Biochemist: This site on a bacterial thioredoxin family protein is mostly loop, with a stretch of helix. It mixes exposed backbone and charged groups with a few greasy side chains. How does a nanobody satisfy the polar atoms while covering the nonpolar ones?

The target is MKVTIQYFEGCPHWRIADARLRSVLRDLSRNDVHVSLELIESPDHAARVGFHGSPTVLVDGRDPFATGAEPGGMTCRVYATEEGRQGAPTEAQLRTLFTDDKVRNPPN

The starting nanobody is DVQLVESGGGLVQAGGSLRVSCAASGRISFVIIMGWFRQAPGKEREFVAAISRVVGSTYYADSVKGRFTISRDSAKNTVYLQMNSLKPEDTAVYYCAARSTGELKGLYDPSEYDYWGQGTQVTVSS

Modelled complex:
């Protein structure tokens, strides 16, 4: 599994996203997840990759937080969270992406 | 590689209540919106309700609004559909479904859902 944090230097909230993501993966013992950073260097670069704003968290190339309302481009992204609007996903939101089902009836 | 397993269906009298559940397992990062569709005999599969597993926002078909409540168990990747004030018209097979995107375009369209459960029968007697 690959996770990419896309960012641009004008929006420092990627540092918060990176720290939260690494804390979540450590807590869940997900050593199988490879995390990389992708610096978005220009508006043309942002357009080529369909950048949703800084930071964007891609899980295997998909943005799990996208709703279709993202303005895109070289912008600071706002996340709707259970704690209000933030510049990065919460640890609780990130946990939902990496927690396997631990309790269910026997596998069929 | 995503599995959805429904439970909790059954027979109930009109005016009664029933709760169905759906447990998701496998590649959980692909399970962003979970929802319920239903199919009565001779009819097309129709949207009932959905919830974002990540954000927690909820969505309802007009026909069930105020009677049904969708919720999630944040610890277990399980969603619930509480069905109150049941009517014979609610009789159907209820299918759990999931999509790998949080985009709301196509939310009501079964063809826009990537993963499906086997269904659970709900029968409301008059």
């Amino acid at each position: 599994m690959k996770v990419t944090i896309q960012y641009f230097e004008g929006c420092p909230h990627w540092r918060i996203a990176d720290a939260r993501l690494r804390s979540v993966l450590r807590d869940l013992s997900r050593n199988d997840v490879h995390v990389s950073l992708e610096l978005i260097e220009s508006p043309d670069h942002a357009a080529r990759v369909g950048f949703h704003g800084s930071p964007t968290v891609l899980v295997d190339g998909r943005d799990p937080f996208a709703t279709g309302a993202e303005p895109g481009g070289m912008t600071c992204r706002v996340y709707a969270t259970e704690e209000g609007r933030q510049g990065a996903p919460t640890e609780a939101q990130l946990r939902t992406l990496f927690t396997d089902d631990k309790v269910r009836n026997p596998p069929n | 590689d995503v599995q959805l397993v429904e439970s909790g269906g059954g027979l109930v009298q009109a005016g009664g209540s029933l709760r169905v559940s759906c447990a998701a397992s496998g590649r959980i990062s692909f399970v962003i919106i979970m929802g319920w569709f239903r199919q009565a005999p001779g009819k097309e599969r129709e949207f009932v309700a959905a919830i974002s597993r990540v954000v927690g926002s909820t969505y309802y078909a007009d026909s069930v609004k105020g009677r049904f409540t969708i919720s999630r168990d944040s610890a277990k990747n399980t969603v619930y559909l509480q069905m109150n004030s049941l009517k014979p018209e609610d009789t159907a097979v209820y299918y759990c479904a999931a999509r790998s995107t949080g985009e709301l375009k196509g939310l009501y369209d079964p063809s826009e859902y990537d993963y499906w459960g086997q269904g659970t029968q709900v029968t409301v007697s008059s």

Structural biologist: Any binding effect I describe is a computed prediction, as is every structure; nothing is measured. Numbering runs sequentially along each chain, without an antibody scheme. Initially, CDR1 lies against target Arg62, Pro64, Leu97, Thr99 and Asp100, CDR2 against Phe65, Gln93 and Thr96, and CDR3 against Ala66 to Gly68. Replacements are always in the binder, and each variant is built on and compared with the running best.

Biochemist: What happens with p.Ile28Thr + p.Arg53Lys? Binder Ile28 rests on target Thr99 and Asp100, while Arg53 lies against target Thr96 and hydrogen-bonds to its backbone.

Structural biologist: The variant is far less likely to bind, by the model, and has no reliable pose. Threonine offers less nonpolar surface, and lysine lacks arginine's flat, branched hydrogen-bonding group. Either loss could be responsible.

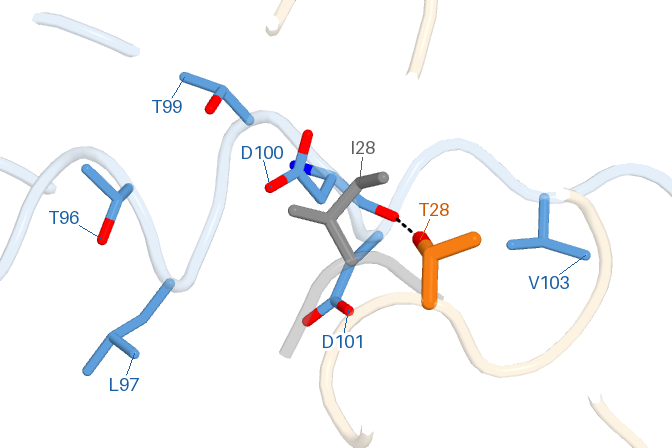
The p.Ile28Thr replacement near target Thr99 and Asp100, with the old side chain gray, the new one orange and target residues blue. Dashes in these pictures mark polar contacts in a single prediction; the text goes by what most predictions agree on, which may be fewer bonds.

Biochemist: And p.Ile28Leu + p.Phe30Tyr? Binder Phe30 leans on target Arg62.

Structural biologist: The pair is predicted to be tolerated, without displacing the starting design. Leu28 keeps only target Thr99, and Tyr30 still meets Arg62. Binder Lys76 gains contact with target Thr96, and binder Ser100 a backbone hydrogen bond to Arg62. Both replacements probably preserve enough of the original chemistry.

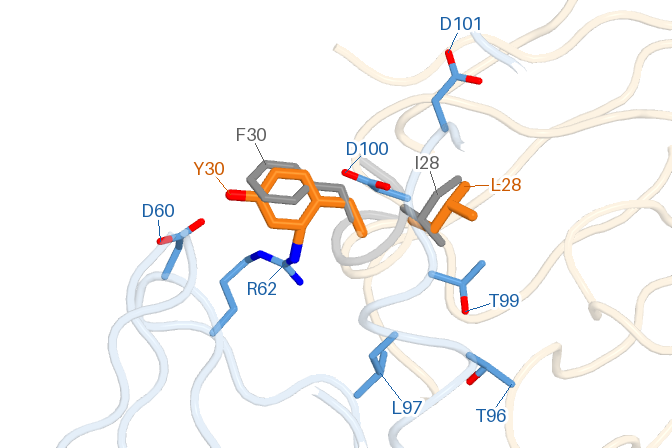
The p.Ile28Leu + p.Phe30Tyr replacements near target Arg62 and Thr99.

Biochemist: What about p.Ile28Phe, putting a ring where isoleucine meets target Thr99 and Asp100?

Structural biologist: Computed binding stays about level, so the starting design remains. The pose shifts: Phe28 lies against target Asp100 and Asp101, with a backbone hydrogen bond to Asp100. Binder Ser29 also bonds to Asp100, and Val54 reaches target Leu97. The ring seems to be accommodated by rearrangement, with no net benefit.

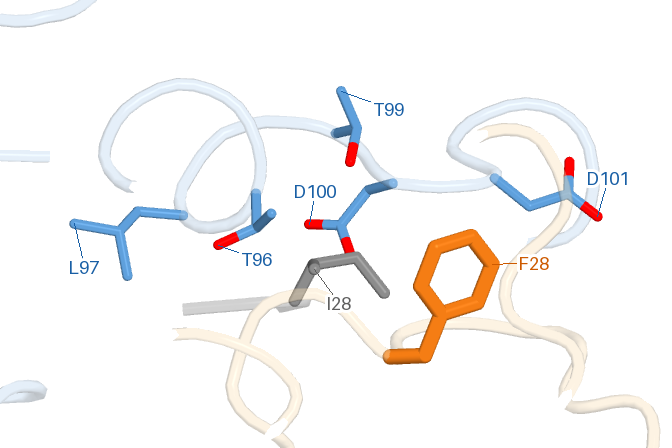
The p.Ile28Phe replacement near target Asp100 and Asp101.

Biochemist: In CDR2, Val54 sits against target Phe65 and Gln93. How does p.Val54Ile fare?

Structural biologist: It performs much the same in silico and is not kept. Ile54 retains both neighbours and adds target Thr96 and Leu97. There seems to be room for another carbon, but touching more residues need not help.

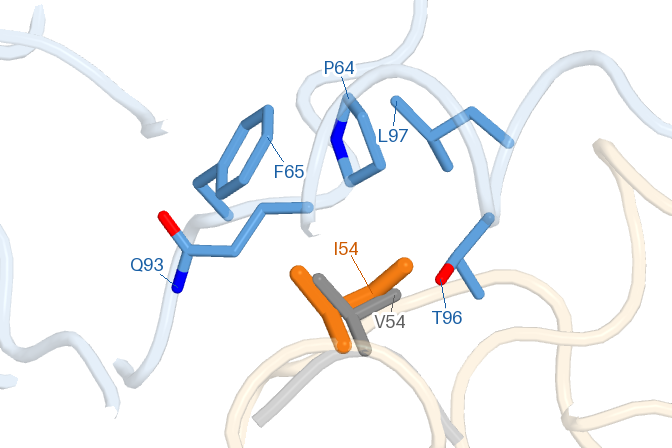
The p.Val54Ile replacement near target Phe65, Gln93, Thr96 and Leu97.

Biochemist: Binder Ser29 makes backbone hydrogen bonds with target Arg62 and Leu97. What does p.Ser29Lys do?

Structural biologist: Computed binding goes down sharply, and the complex cannot be placed with confidence. Where the backbone approaches so closely, a long side chain may not fit, and its positive charge could be unwelcome beside Arg62.

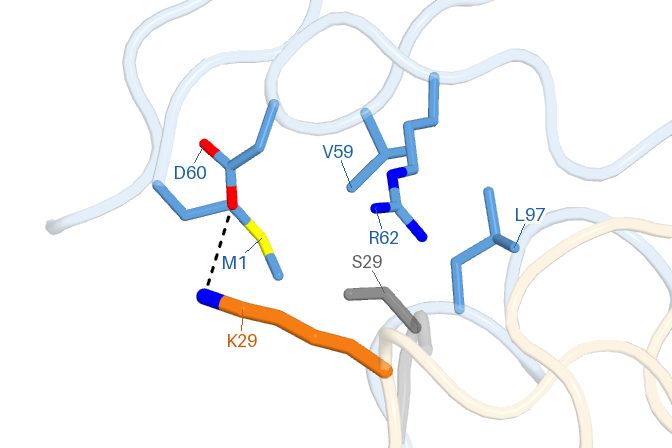
The p.Ser29Lys replacement near target Asp60, Arg62 and Leu97.

Biochemist: In CDR3, consider p.Glu103Tyr + p.Leu104Ile. Binder Glu103 shares a backbone hydrogen bond with target Ala66 and rests on Thr67 and Gly68; Leu104 grazes Thr67.

Structural biologist: This outperforms the starting design in silico and becomes the running best. Tyr103 lies across target Ala66, Thr67 and Gly68, without that hydrogen bond, while Ile104 still only brushes Thr67. A flat ring plausibly covers these small residues better than a carboxylate, though neither replacement is tested alone.

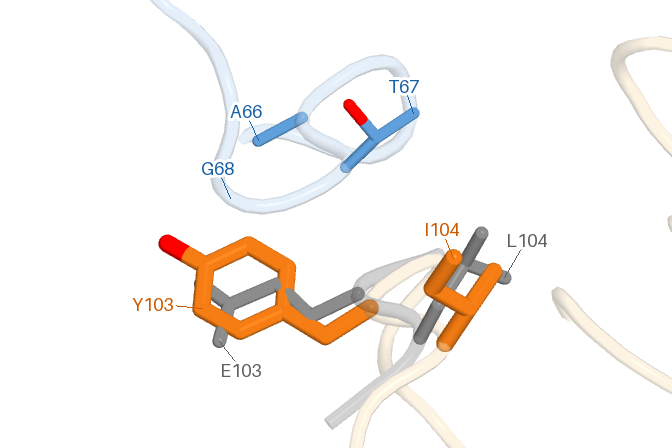
The p.Glu103Tyr + p.Leu104Ile replacements near target Ala66, Thr67 and Gly68.

Biochemist: Binder Ser100 makes only glancing contact with target Arg62. What comes of p.Ser100Gln?

Structural biologist: It is predicted to be severely damaging, leaving no dependable pose. So slight a contact hardly explains that. Perhaps the longer side chain disturbs CDR3 in this particular sequence.

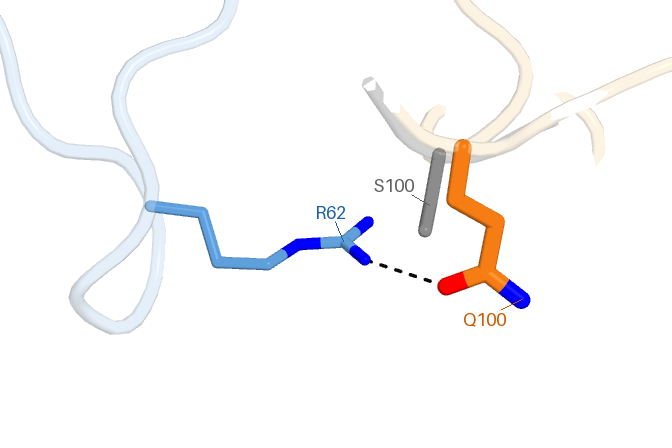
The p.Ser100Gln replacement near target Arg62.

Biochemist: And p.Gly26Ala + p.Ile28Thr? Binder Gly26 skims target Asp100, and Ile28 still rests on Thr99 and Asp100.

Structural biologist: The variant underperforms badly in silico, with no settled placement. Both variants containing Thr28 fare poorly, but each has another replacement. Here alanine might also forbid a backbone shape that glycine allows.

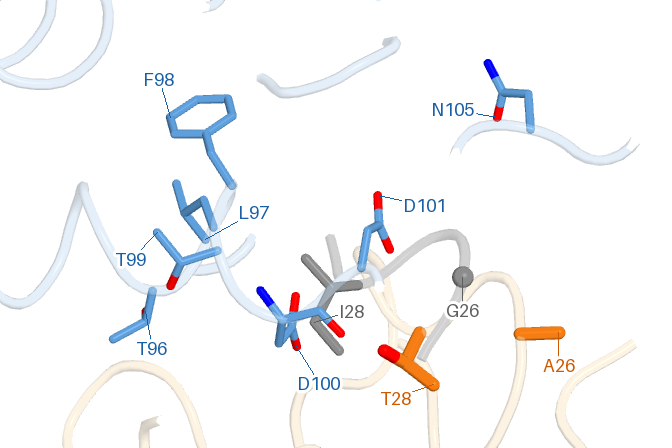
The p.Gly26Ala + p.Ile28Thr replacements near target Thr99, Asp100 and Asp101.

Biochemist: What about p.Arg53Ser alone, at the arginine that lies on target Thr96 and bonds to its backbone?

Structural biologist: Computed binding goes down steeply, and no convincing pose emerges. This isolates position 53. Serine is probably too short to supply either the hydrogen bond or the packing.

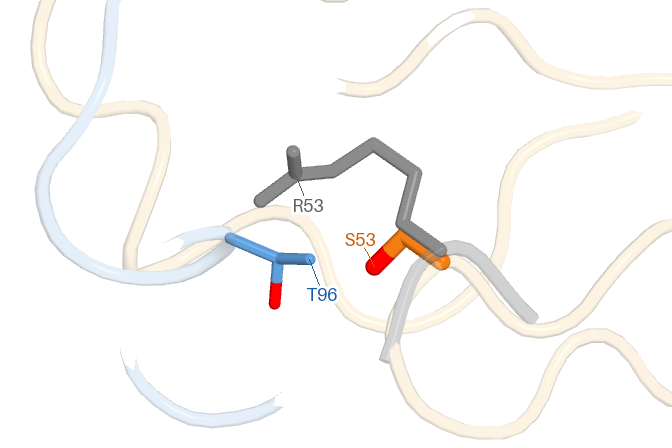
The p.Arg53Ser replacement laid onto the earlier design's pose, near target Thr96.

Biochemist: How about p.Phe30Leu + p.Ser100Arg? Binder Phe30 leans on target Arg62, which Ser100 just brushes.

Structural biologist: The model makes this much less likely to bind and cannot settle on a pose. Leucine removes a ring that can lie against arginine, and the new arginine brings like charges together. Either could matter.

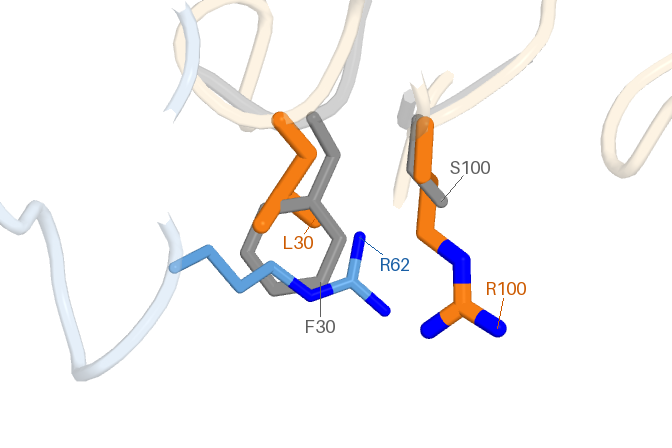
The p.Phe30Leu + p.Ser100Arg replacements laid onto the earlier design's pose, near target Arg62.

Biochemist: Take p.Gly26Asn + p.Phe30Ile, where the glycine grazes target Asp100 and the ring meets Arg62.

Structural biologist: The pair is predicted to be heavily damaging, with no trustworthy arrangement. Losing either the glycine or the ring might reshape CDR1, but neither change is isolated.

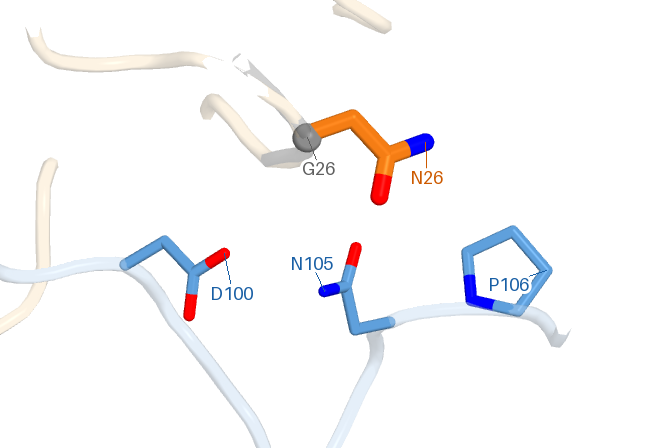
The p.Gly26Asn replacement laid onto the earlier design's pose, near target Asp100, Asn105 and Pro106.

Biochemist: Binder Ile32 sits on target Pro64. What is the effect of its isomer, p.Ile32Leu?

Structural biologist: It underperforms by a wide margin in silico, and its placement is uncertain. Size and greasiness hardly change, so shape is the likely issue. Isoleucine branches nearer the backbone, which may suit the proline ring or support the binder's own fold.

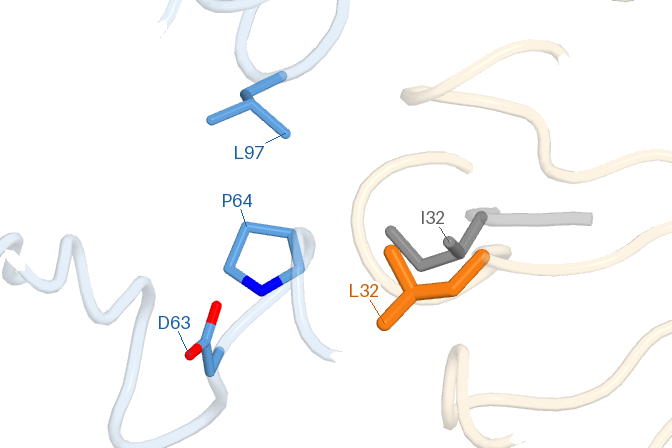
The p.Ile32Leu replacement near target Asp63, Pro64 and Leu97.

Biochemist: And p.Arg53Tyr + p.Val55Leu? Binder Arg53 bonds to target Thr96, while Val55 lightly touches Ala80 and Gln93.

Structural biologist: Computed binding goes down a long way, without a credible pose. Leu55 may contribute, but every variant lacking Arg53 fares poorly, suggesting that its reach and hydrogen bonding are hard to imitate.

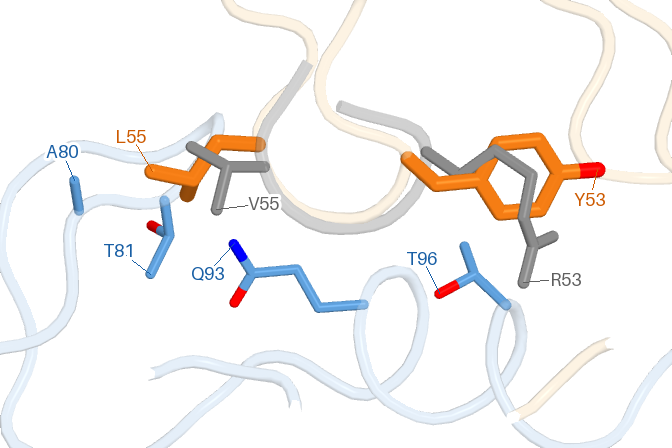
The p.Arg53Tyr + p.Val55Leu replacements laid onto the earlier design's pose, near target Ala80, Gln93 and Thr96.

Biochemist: What does p.Ile28Met do to the contact with target Thr99 and Asp100?

Structural biologist: It is predicted to be advantageous and joins Tyr103 and Ile104 in the running best. Met28 only brushes target Thr96, Leu97 and Thr99. Binder Ser29 regains its backbone hydrogen bond with Leu97, which had lapsed, while framework Asn77 loses its bond to the Thr99 backbone. Methionine's own contacts explain little; its flexible chain may let the loop settle better.

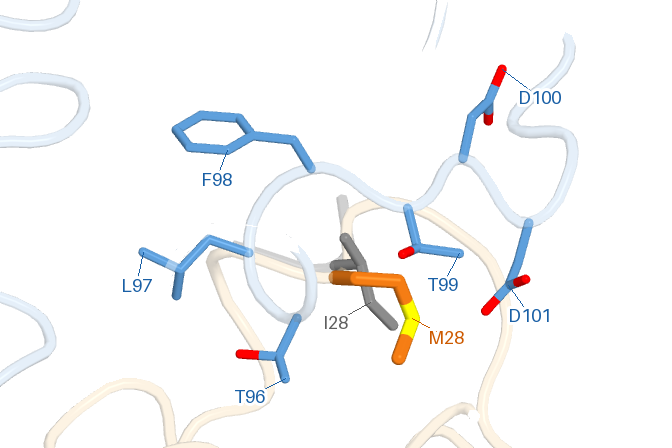
The p.Ile28Met replacement near target Thr96, Leu97, Thr99 and Asp100.

Biochemist: Binder Gly102 skims target Ala66 and Thr67. How does p.Gly102Phe turn out?

Structural biologist: It is far less likely to bind, by the model, and no pose is convincing. The ring may crowd the target loop, or CDR3 may need glycine's backbone freedom.

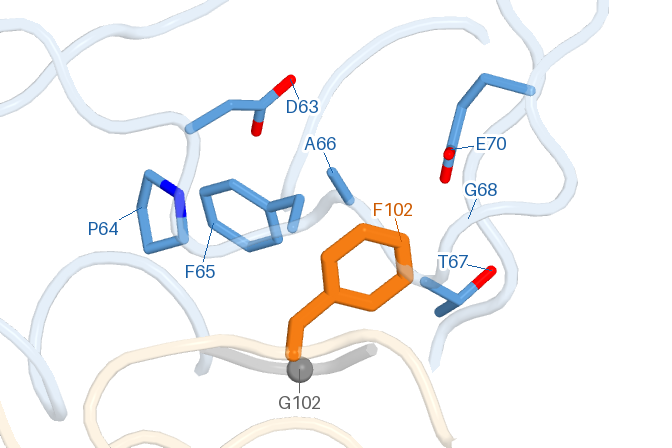
The p.Gly102Phe replacement laid onto the earlier design's pose, near target Phe65, Ala66 and Thr67.

Biochemist: In the running best, binder Val54 rests on target Phe65. What about p.Val54Pro?

Structural biologist: Computed binding goes up, and proline is carried forward. Pro54 nestles against target Phe65 and Leu97 and makes a backbone hydrogen bond to Gln93. Binder Ile104 also gains a backbone bond with target Thr67. Since isoleucine's added bulk made little difference, the benefit may come from proline holding CDR2 in a suitable shape.

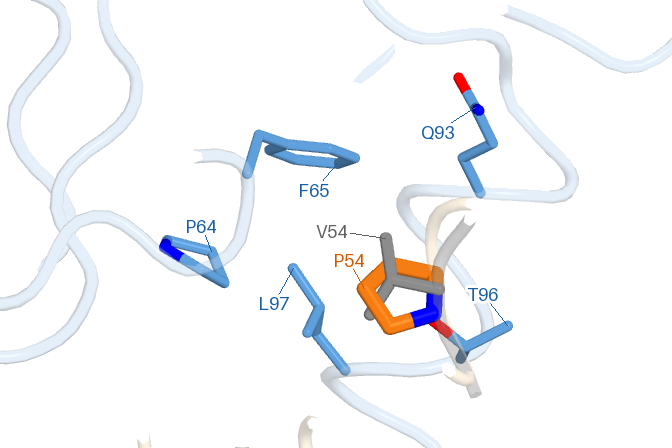
The p.Val54Pro replacement near target Phe65, Gln93 and Leu97.

Biochemist: And p.Ser52His + p.Ser100Gln? Binder Ser52 has no lasting target contact, and Ser100 now makes a backbone hydrogen bond to target Arg62.

Structural biologist: This greatly outperforms the running best in silico and replaces it. His52 hydrogen-bonds to the backbone of target Pro64 and Ala66 and lies against Phe65. Binder Gln100 merely grazes Arg62, and Ser29 and Phe30 lose their contacts with it. Framework Gln3 meets target Val103 and bonds to the Asn105 backbone, while Met28 gains a backbone bond to target Asp100.

Histidine plausibly helps by combining a packing ring with hydrogen-bonding nitrogens. It is never tested alone, however, and Gln100, predicted to be damaging earlier, now also has Met28 and Pro54 for company.

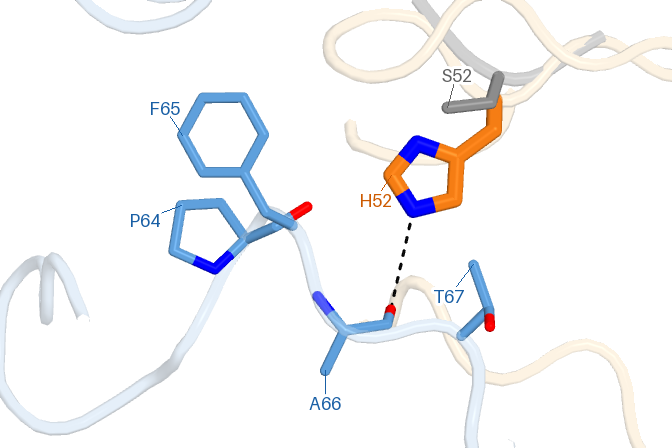
The p.Ser52His replacement near target Pro64, Phe65 and Ala66.

Biochemist: Which design comes out best overall?

Structural biologist: That one, carrying p.Ile28Met + p.Ser52His + p.Val54Pro + p.Ser100Gln + p.Glu103Tyr + p.Leu104Ile. Its computed binding is far above the starting design's, with a confidently predicted interface.

Its sequence is DVQLVESGGGLVQAGGSLRVSCAASGRMSFVIIMGWFRQAPGKEREFVAAIHRPVGSTYYADSVKGRFTISRDSAKNTVYLQMNSLKPEDTAVYYCAARQTGYIKGLYDPSEYDYWGQGTQVTVSS

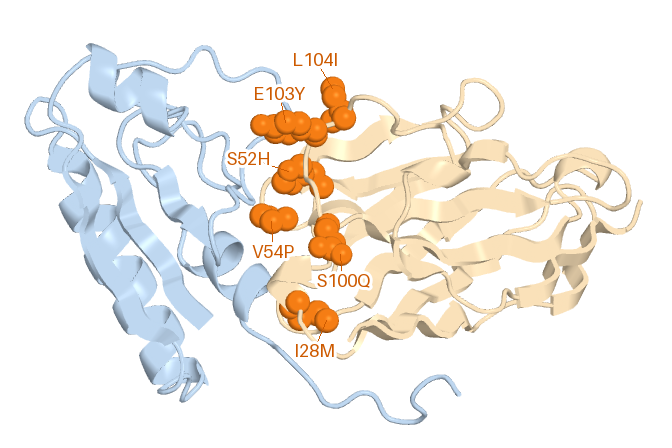
The whole final complex, with the target pale blue, the binder pale orange and side chains that differ from the start as orange spheres.

Biochemist: So what does this target want from a binder?

Structural biologist: The predictions favor hydrogen bonds to its exposed backbone, with well-shaped packing alongside. At target Pro64 to Gly68, that means binder Ile32 on Pro64, His52 bonding to the loop, Pro54 and Val55 against Phe65, and Tyr103 covering Ala66 to Gly68. His52 and Tyr103 are supported only as members of pairs.

Around target Thr96 to Asp101, they favor arginine at binder position 53, a small residue such as serine at 29, and flexible, nonpolar methionine at 28, which ends up against Leu97 and Thr99. At the edges, binder Gly26 bonds to the backbone of target Asp101, Arg27 forms a salt bridge with target Asp60, and Asn77 again bonds to target Thr99.

They argue against replacing binder Arg53 and against lysine at 29, leucine at 32 or phenylalanine at 102. More tentatively, since the evidence comes from pairs, they discourage threonine at 28, arginine at 100, and giving up Gly26 or the ring at 30. Glutamine at 100 appears acceptable only in the right surroundings.